The surface we want to cover is mostly a face of β-sheet, where nonpolar side chains lie among polar and charged ones, with loops and a stretch of helix at its edges. It belongs to a DUF4258 domain-containing protein from Hyphomicrobiales.

Here is the target: MSNIIPMKAPQPKKLSRQEFKNHVLKLLETGQVKVTAHLRRDHPERAISFRQIEMCLEKGTVQTDPFLNAYGNWQGEIYRHMAGQELIVVAALEWEEQVIVITAFEP

And here is our starting minibinder, 73 residues long: QSRRSKANILLSLLIYYISQGDVEKAREAFRELKSIVDEETLRGIKEFVKDMYDYFREKGLPGDPKDLDIIFN

This is the structural model for those sequences.
């Protein structure tokens, strides 16, 4: 029996690091990523470009177990080291709608 | 490298506690970070905590801007 009106899959109660990354990648492939304007403007001396954030989301590693945040969204930290620069992106999943980049910083 | 590994663990705990609204645990993690990282790194940590609070406030989540004073002191 096929669905007449597609529904979003329910948000799982458990999510592994690999599953978190897979969902981030899926949303990134369709451009469903939001970065807040204040993040880019509040750190002019450490200008972390949108491109660097996207590369971290795509090629980085989830180094800690994701968790449900107080907003009820799965949240994780994605880490990437390249060319002497380290970047951590803190991202939340609006389940199957978009990745929200909460912050990014060089550790 | 054990100090760097400890700092990474504390950073993840800080992020977690802020994301749960646990202000007192966030403060404990921040105080421990303060004791092991240099001034430049600490300044960057303060900035990302502010970013997280700005984000949660924009989403209508519980987050009192006075929590920053608690966490940083």
């Amino acid at each position: 029996m096929s669905n007449i009106i597609p529904m979003k899959a329910p948000q799982p109660k458990k999510l592994s690091r690999q599953e978190f990354k897979n969902h981030v990648l899926k949303l990134l492939e369709t451009g469903q990523v939001k970065v807040t304007a204040h993040l880019r403007r509040d750190h002019p001396e450490r200008a972390i470009s949108f491109r660097q954030i996207e590369m971290c989301l795509e090629k980085g590693t989830v180094q800690t177990d994701p968790f449900l945040n107080a907003y009820g969204n799965w949240q994780g930290e994605i880490y990437r080291h390249m060319a002497g620069q380290e970047l951590i992106v803190v991202a939340a999943l609006e389940w199957e709608e978009q990745v929200i980049v909460i912050t990014a910083f060089e550790p | 490298q054990s100090r760097r590994s400890k700092a990474n663990i504390l950073l993840s705990l800080l992020i977690y506690y802020i994301s749960q609204g646990d202000v007192e645990k966030a403060r404990e993690a921040f105080r421990e970070l303060k004791s092991i990282v240099d001034e430049e790194t600490l300044r960057g940590i303060k900035e990302f905590v502010k970013d997280m609070y700005d984000y949660f406030r924009e989403k209508g989540l519980p987050g009192d801007p006075k929590d920053l004073d608690i966490i940083f002191n």

From the binder's helix 1, I15 rests on target E77 and V90, while Y16 and S19 meet target F67. From helix 3, F48 covers target T103 and F105, and M52 and Y55 gather around target I102.

Structures and outcomes alike are computed, not measured: each effect comes from comparing how predicted interfaces are rated. Every variant is built on the current lead and judged against it.

## Variant 1: K59L and L61R

We begin with K59L in helix 3 and L61R in the following loop, and the pair underperforms in silico. Leucine keeps position 59 against target Y71 but gives up the salt bridge to target E94. Arginine only grazes target A70 and Y71, where L61 sat snugly. Either loss could be responsible.

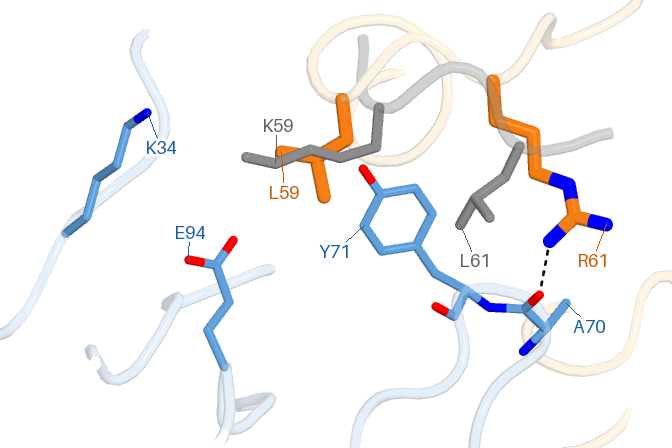
K59L and L61R near target A70, Y71 and E94, with old side chains in gray, new ones in orange and target residues in blue. Throughout, dashed lines are the polar contacts of just the one model drawn; some don't hold up in repeat predictions, and the text doesn't count them.

## Variant 2: I15Y and G44Y

With I15Y in helix 1 and G44Y in helix 3, the modelled interaction gets much weaker, and the binder cannot be placed reliably. Tyrosine may be too bulky for the space I15 fills against target E77 and V90. But G44, which had no stable contact, also gains a large ring, so we cannot assign the blame.

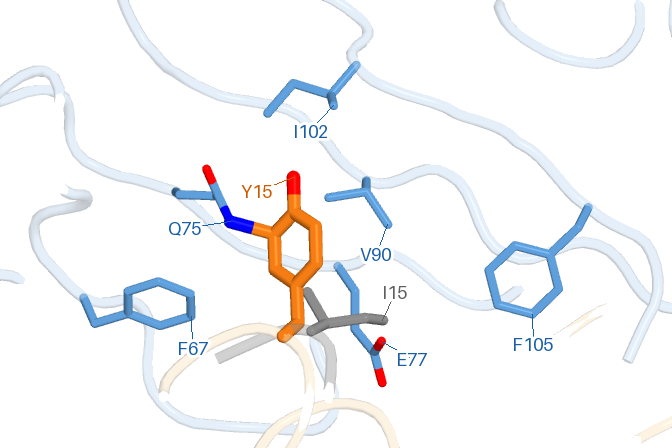
I15Y among target F67, E77, V90 and F105.

## Variant 3: S19D and Q20M

Next come S19D and Q20M in helix 1, strongly disfavored by the calculation. No trustworthy pose emerges. In the current lead, S19 hydrogen-bonds to target Q75 and, backbone to backbone, to A70, while Q20 bonds to the backbone of target L68. Aspartate plausibly forces a charge into tight quarters, and methionine cannot replace glutamine's hydrogen-bond donor.

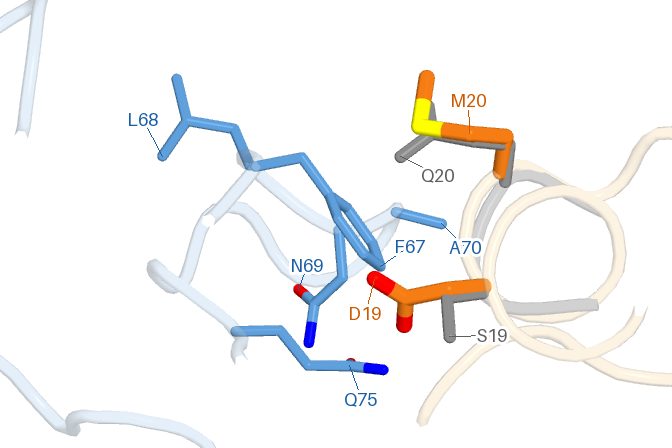
S19D and Q20M laid onto the current lead's pose, beside target F67, L68, A70 and Q75.

## Variant 4: F48Y and L61V

Combining F48Y with L61V is predicted to diminish binding. The ring at 48 keeps target F105 but loses T103, and the shorter valine keeps target Y71 but loses A70. Binder I15 also slips off target E77. Even these conservative mutations seem to thin the packing.

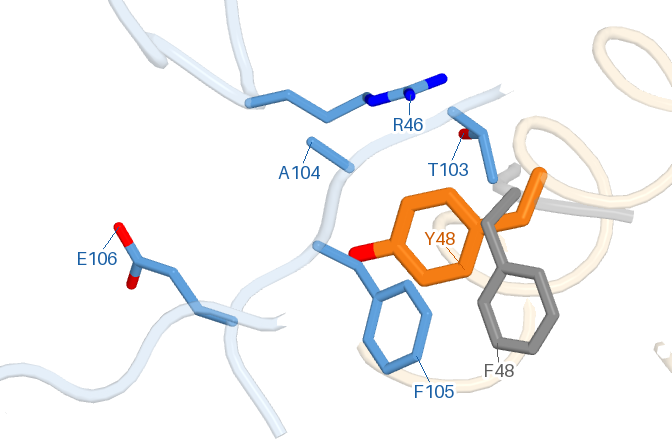
F48Y with target R46, T103 and F105.

## Variant 5: Y16R

Y16R, alone in helix 1, underperforms by a wide margin in silico. Arginine still lies against target F67 and adds a hydrogen bond to the backbone of target D65, but the binder shifts. Despite some new packing, binder Q20 and D51 lose their hydrogen bonds to target L68 and T103, and I15 leaves target E77. Tyrosine's ring may support the surrounding contacts better than a flexible chain does.

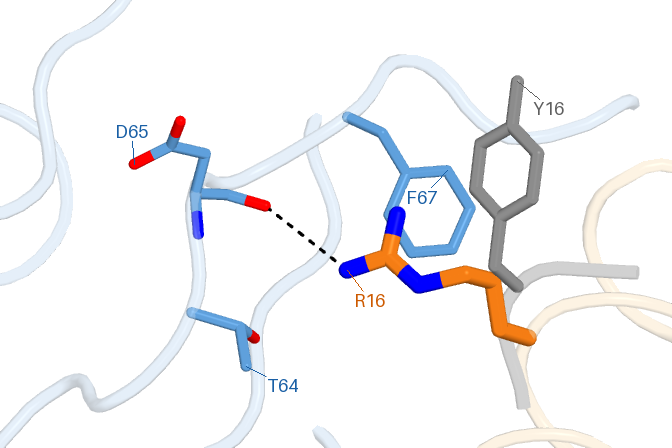
Y16R beside target T64, D65 and F67.

## Variant 6: S12R and E58D

Now we take S12R in helix 1 with E58D in helix 3, and the modelled interaction is essentially unchanged. Serine's hydrogen bond to target E77 becomes a salt bridge, and arginine also reaches target Q63 and T64. Meanwhile, position 58 loses its faint touch on target T36 and H38, and binder L11 leaves target F105. Gains and losses may cancel, and we keep the starting design.

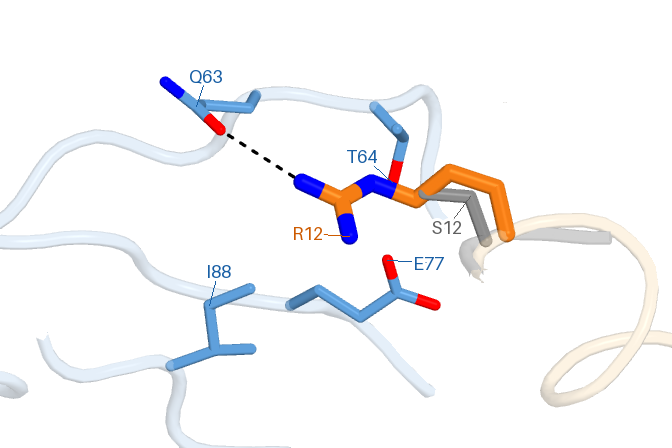
S12R with target Q63, T64 and E77.

## Variant 7: F48L and F56R

F48L with F56R, both in helix 3, is computed to be highly unfavorable. The binder's placement becomes uncertain, so we can only reason from the old contacts: F48 on target T103 and F105, and F56 on target N69. Removing both rings probably strips away packing surface, besides introducing a charge.

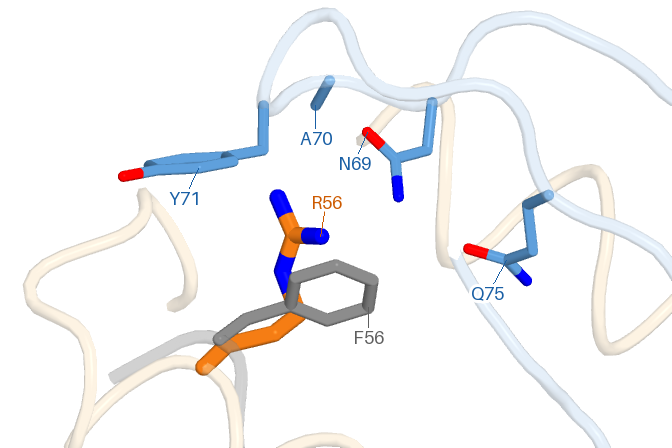
F56R superimposed on the current lead's pose, near target N69, Y71 and Q75.

## Variant 8: D51Y and M52N

The calculation heavily disfavors D51Y with M52N, in the middle of helix 3, and gives no dependable pose. D51 had hydrogen-bonded to target H43 and T103, and M52 had leaned on target I102. Tyrosine may crowd the polar site, while asparagine is a short, polar partner for isoleucine.

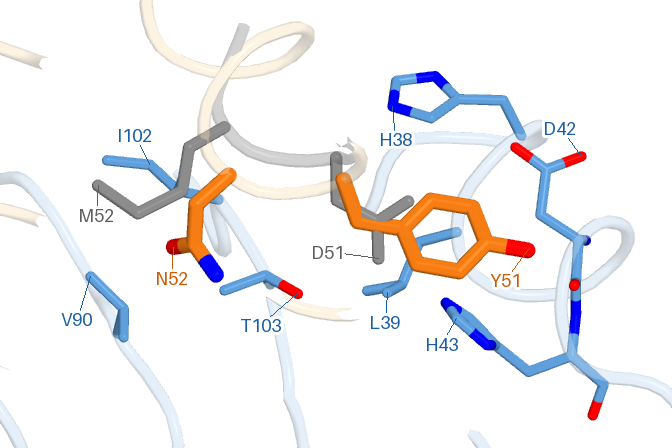
D51Y and M52N laid onto the current lead's pose, with target H43, I102 and T103.

## Variant 9: Y16R and E47H

Y16R returns, now with E47H in helix 3, and the modelled interaction gets weaker. Again arginine meets target F67 and the D65 backbone, and again binder Q20 loses its bond to target L68. Position 47 merely trades a glancing contact with target D42 and H43 for one with R46. That hardly explains why the drop is milder than with Y16R alone.

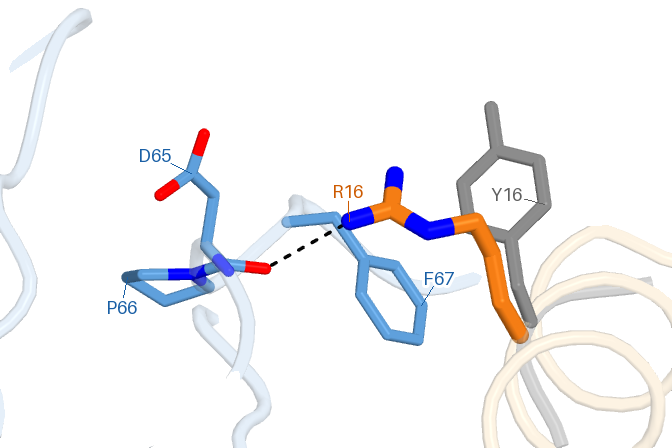
Y16R against target D65, P66 and F67.

## Variant 10: S12R and Y55W

Pairing S12R with Y55W is computed to be unfavorable. Tryptophan retains target I100 and I102 and adds T36, but R12 now rests on target T64 with no bond to E77. Binder R4, I15 and F48 lose their contacts with target E86, E77 and T103, respectively. Since S12R was tolerated in variant 6, the larger ring is a suspect, though it is not tested alone.

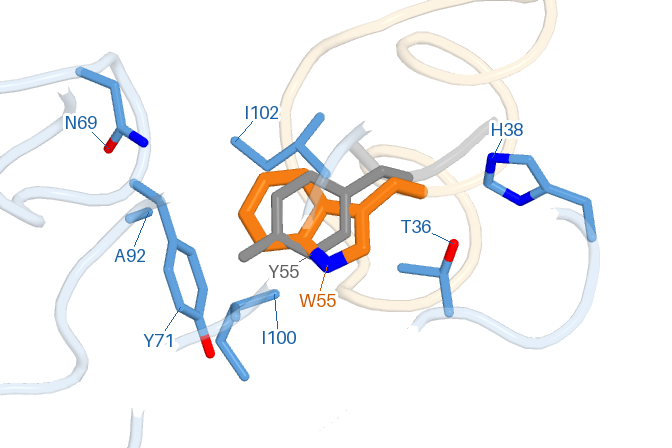
Y55W among target T36, I100 and I102.

## Variant 11: E40I and D51H

E40I and D51H, both in helix 3, are predicted to diminish binding sharply, leaving no convincing arrangement of the complex. E40 only brushed target R46, whereas D51 hydrogen-bonded to target H43 and T103. As in variant 8, a ring at 51 may fit poorly, but each time another mutation comes along.

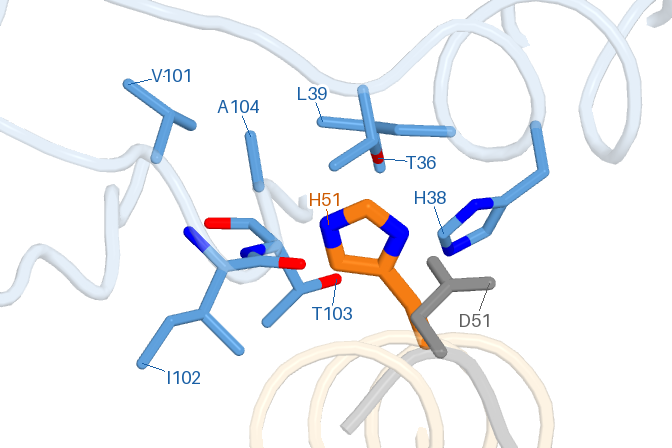
D51H overlaid on the current lead's pose, near target H38, L39 and T103.

## Variant 12: T41R

T41R, early in helix 3, outperforms the current lead in silico. Threonine had no lasting contact with the target, while the longer arginine reaches target P107. Binder D51 also no longer sits close to the like charge of target D42. Added packing or reduced repulsion could explain the gain, and we carry T41R forward.

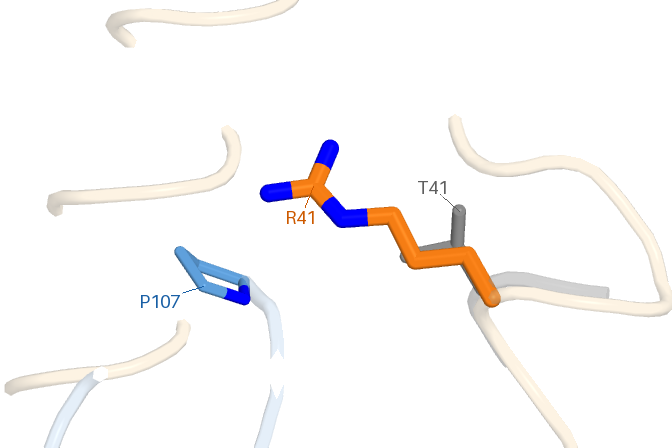
T41R beside target P107.

## Variant 13: Y55F and L61F

Adding Y55F and L61F makes little difference to the calculation. F55 keeps target I100 and I102 and picks up T36, and F61 covers target A70 and Y71 as leucine did. Binder R41 and D51 lose their packing against target P107 and H38, respectively. Phenylalanine seems tolerated at both sites, but neither mutation is kept.

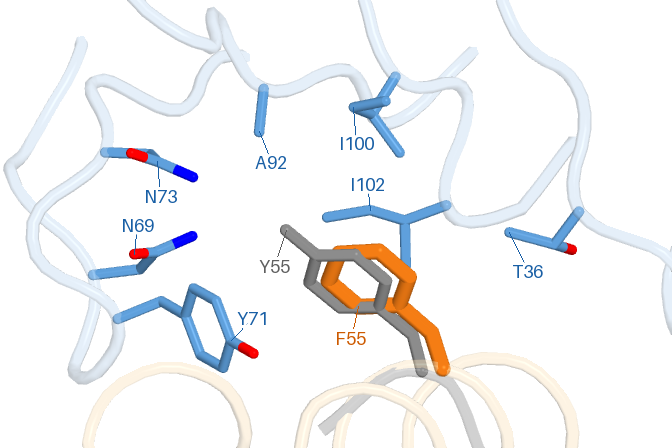
Y55F with target T36, N69, I100 and I102.

## Variant 14: R4E and D51V

With R4E in helix 1 and D51V in helix 3, the variant underperforms in silico. Reversing the charge at 4 removes the salt bridge to target E86. Valine nestles against target L39 and T103, but aspartate's hydrogen bond to T103 goes, along with its contacts to target H38. Other contacts rearrange, and binder D54 ends up near the like-charged target D42. Poorer polar pairing is a plausible cause.

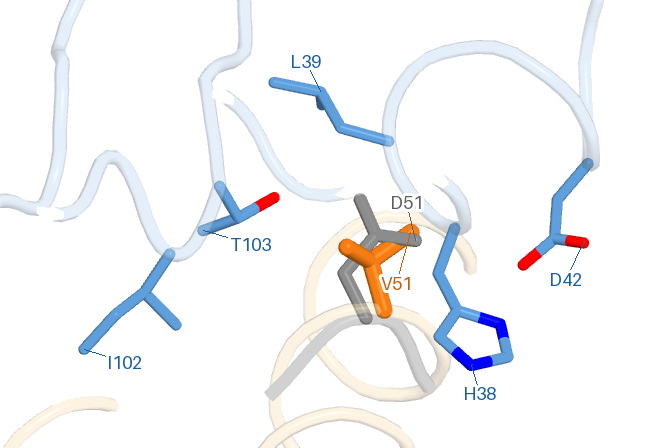
D51V among target H38, L39, D42 and T103.

## Variant 15: S12P and K59H

S12P with K59H is predicted to boost binding. Proline exchanges serine's hydrogen bond to target E77 for packing on T64. Histidine stays against target Y71 without the salt bridge to E94, and binder Y55 gains hydrogen bonds to target N69 and N73, although R41 leaves target P107. Proline usually strains a helix, yet this pair may seat the binder a little differently. We cannot divide the credit, and both mutations join the current lead.

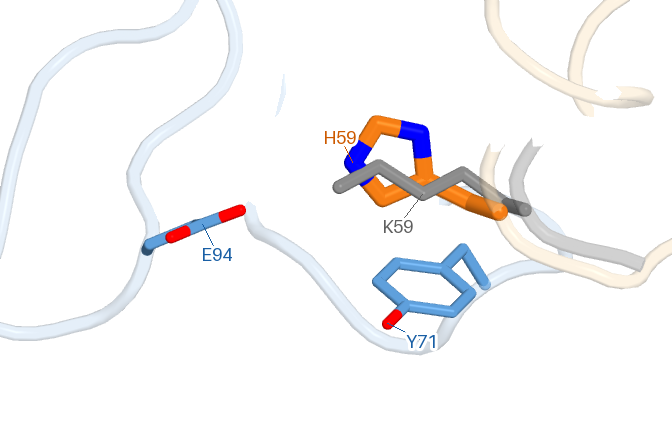
K59H with target Y71 and E94.

## Variant 16: P12S and F56Y

When we restore serine with P12S and add F56Y, the modelled interaction gets weaker. S12 regains target E77 in place of T64. Y56 hydrogen-bonds to target Q75 instead of lying against N69, and binder Y55 loses its bond to target N73. The new hydrogen bonds apparently do not repay what is lost.

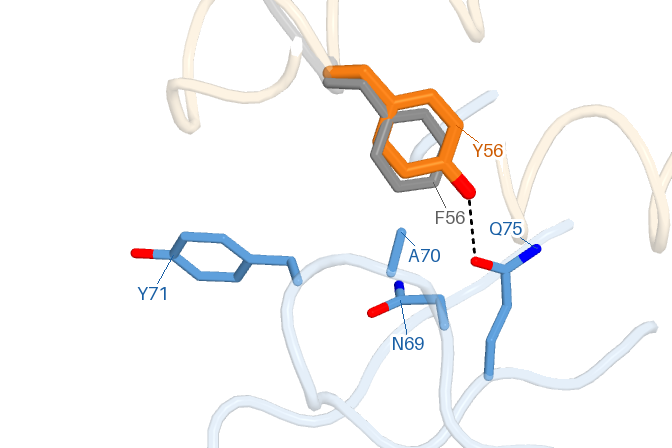
F56Y near target N69, Y71 and Q75.

## Variant 17: I15T and F48A

I15T together with F48A is strongly disfavored by the calculation. Threonine keeps target E77 and V90, even hydrogen-bonding to E77, but no longer reaches F105. Alanine still touches target T103 and F105, and binder S19 loses its bond to target Q75. A new bond from binder R41 to the target P107 backbone does not compensate. Many contacts survive, but smaller side chains probably bury much less nonpolar surface.

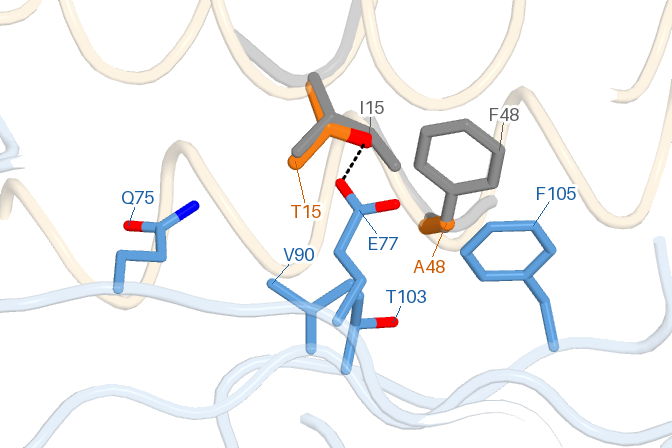
I15T and F48A with target E77, V90, T103 and F105.

## What this target asks of a binder

The best design is variant 15, which carries S12P, T41R and K59H. It far outperforms the start in silico, and its interface is predicted with confidence.

Here is its sequence: QSRRSKANILLPLLIYYISQGDVEKAREAFRELKSIVDEERLRGIKEFVKDMYDYFREHGLPGDPKDLDIIFN

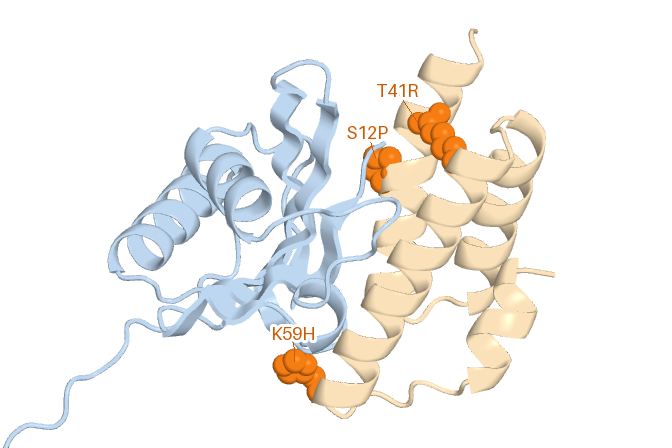
The whole final complex, with the target in pale blue, the binder in pale orange and the side chains of S12P, T41R and K59H as orange spheres.

The predictions favor a well-fitted nonpolar center: binder I15 on target V90 and F105, F48 on target T103 and F105, and M52 with a tyrosine or phenylalanine at 55 around target I102. Nearby, they favor aromatic rings at binder 16 and 56, against target F67 and N69, and leucine or phenylalanine at 61, spanning target A70 and Y71.

Around that center, the favored design keeps specific polar partners: binder R4 for target E86, a small S19 for target Q75 and A70, Q20 for the target L68 backbone, E40 for target R46, and D51 for target T103. Arginine at 41 is favored on its own, although its contact does not persist. Proline at 12 and histidine at 59 are favored as a pair.

The calculations argue against arginine at binder 16. With less certainty, because those mutations came in pairs, they also argue against shrinking or enlarging 15 and 48, putting a ring at 51 or tryptophan at 55, reversing the charge at 4, and adding charge at 19, 56 or 61. Above all, they favor preserving the fitted packing, since an extra hydrogen bond often fails to make up for disturbing it.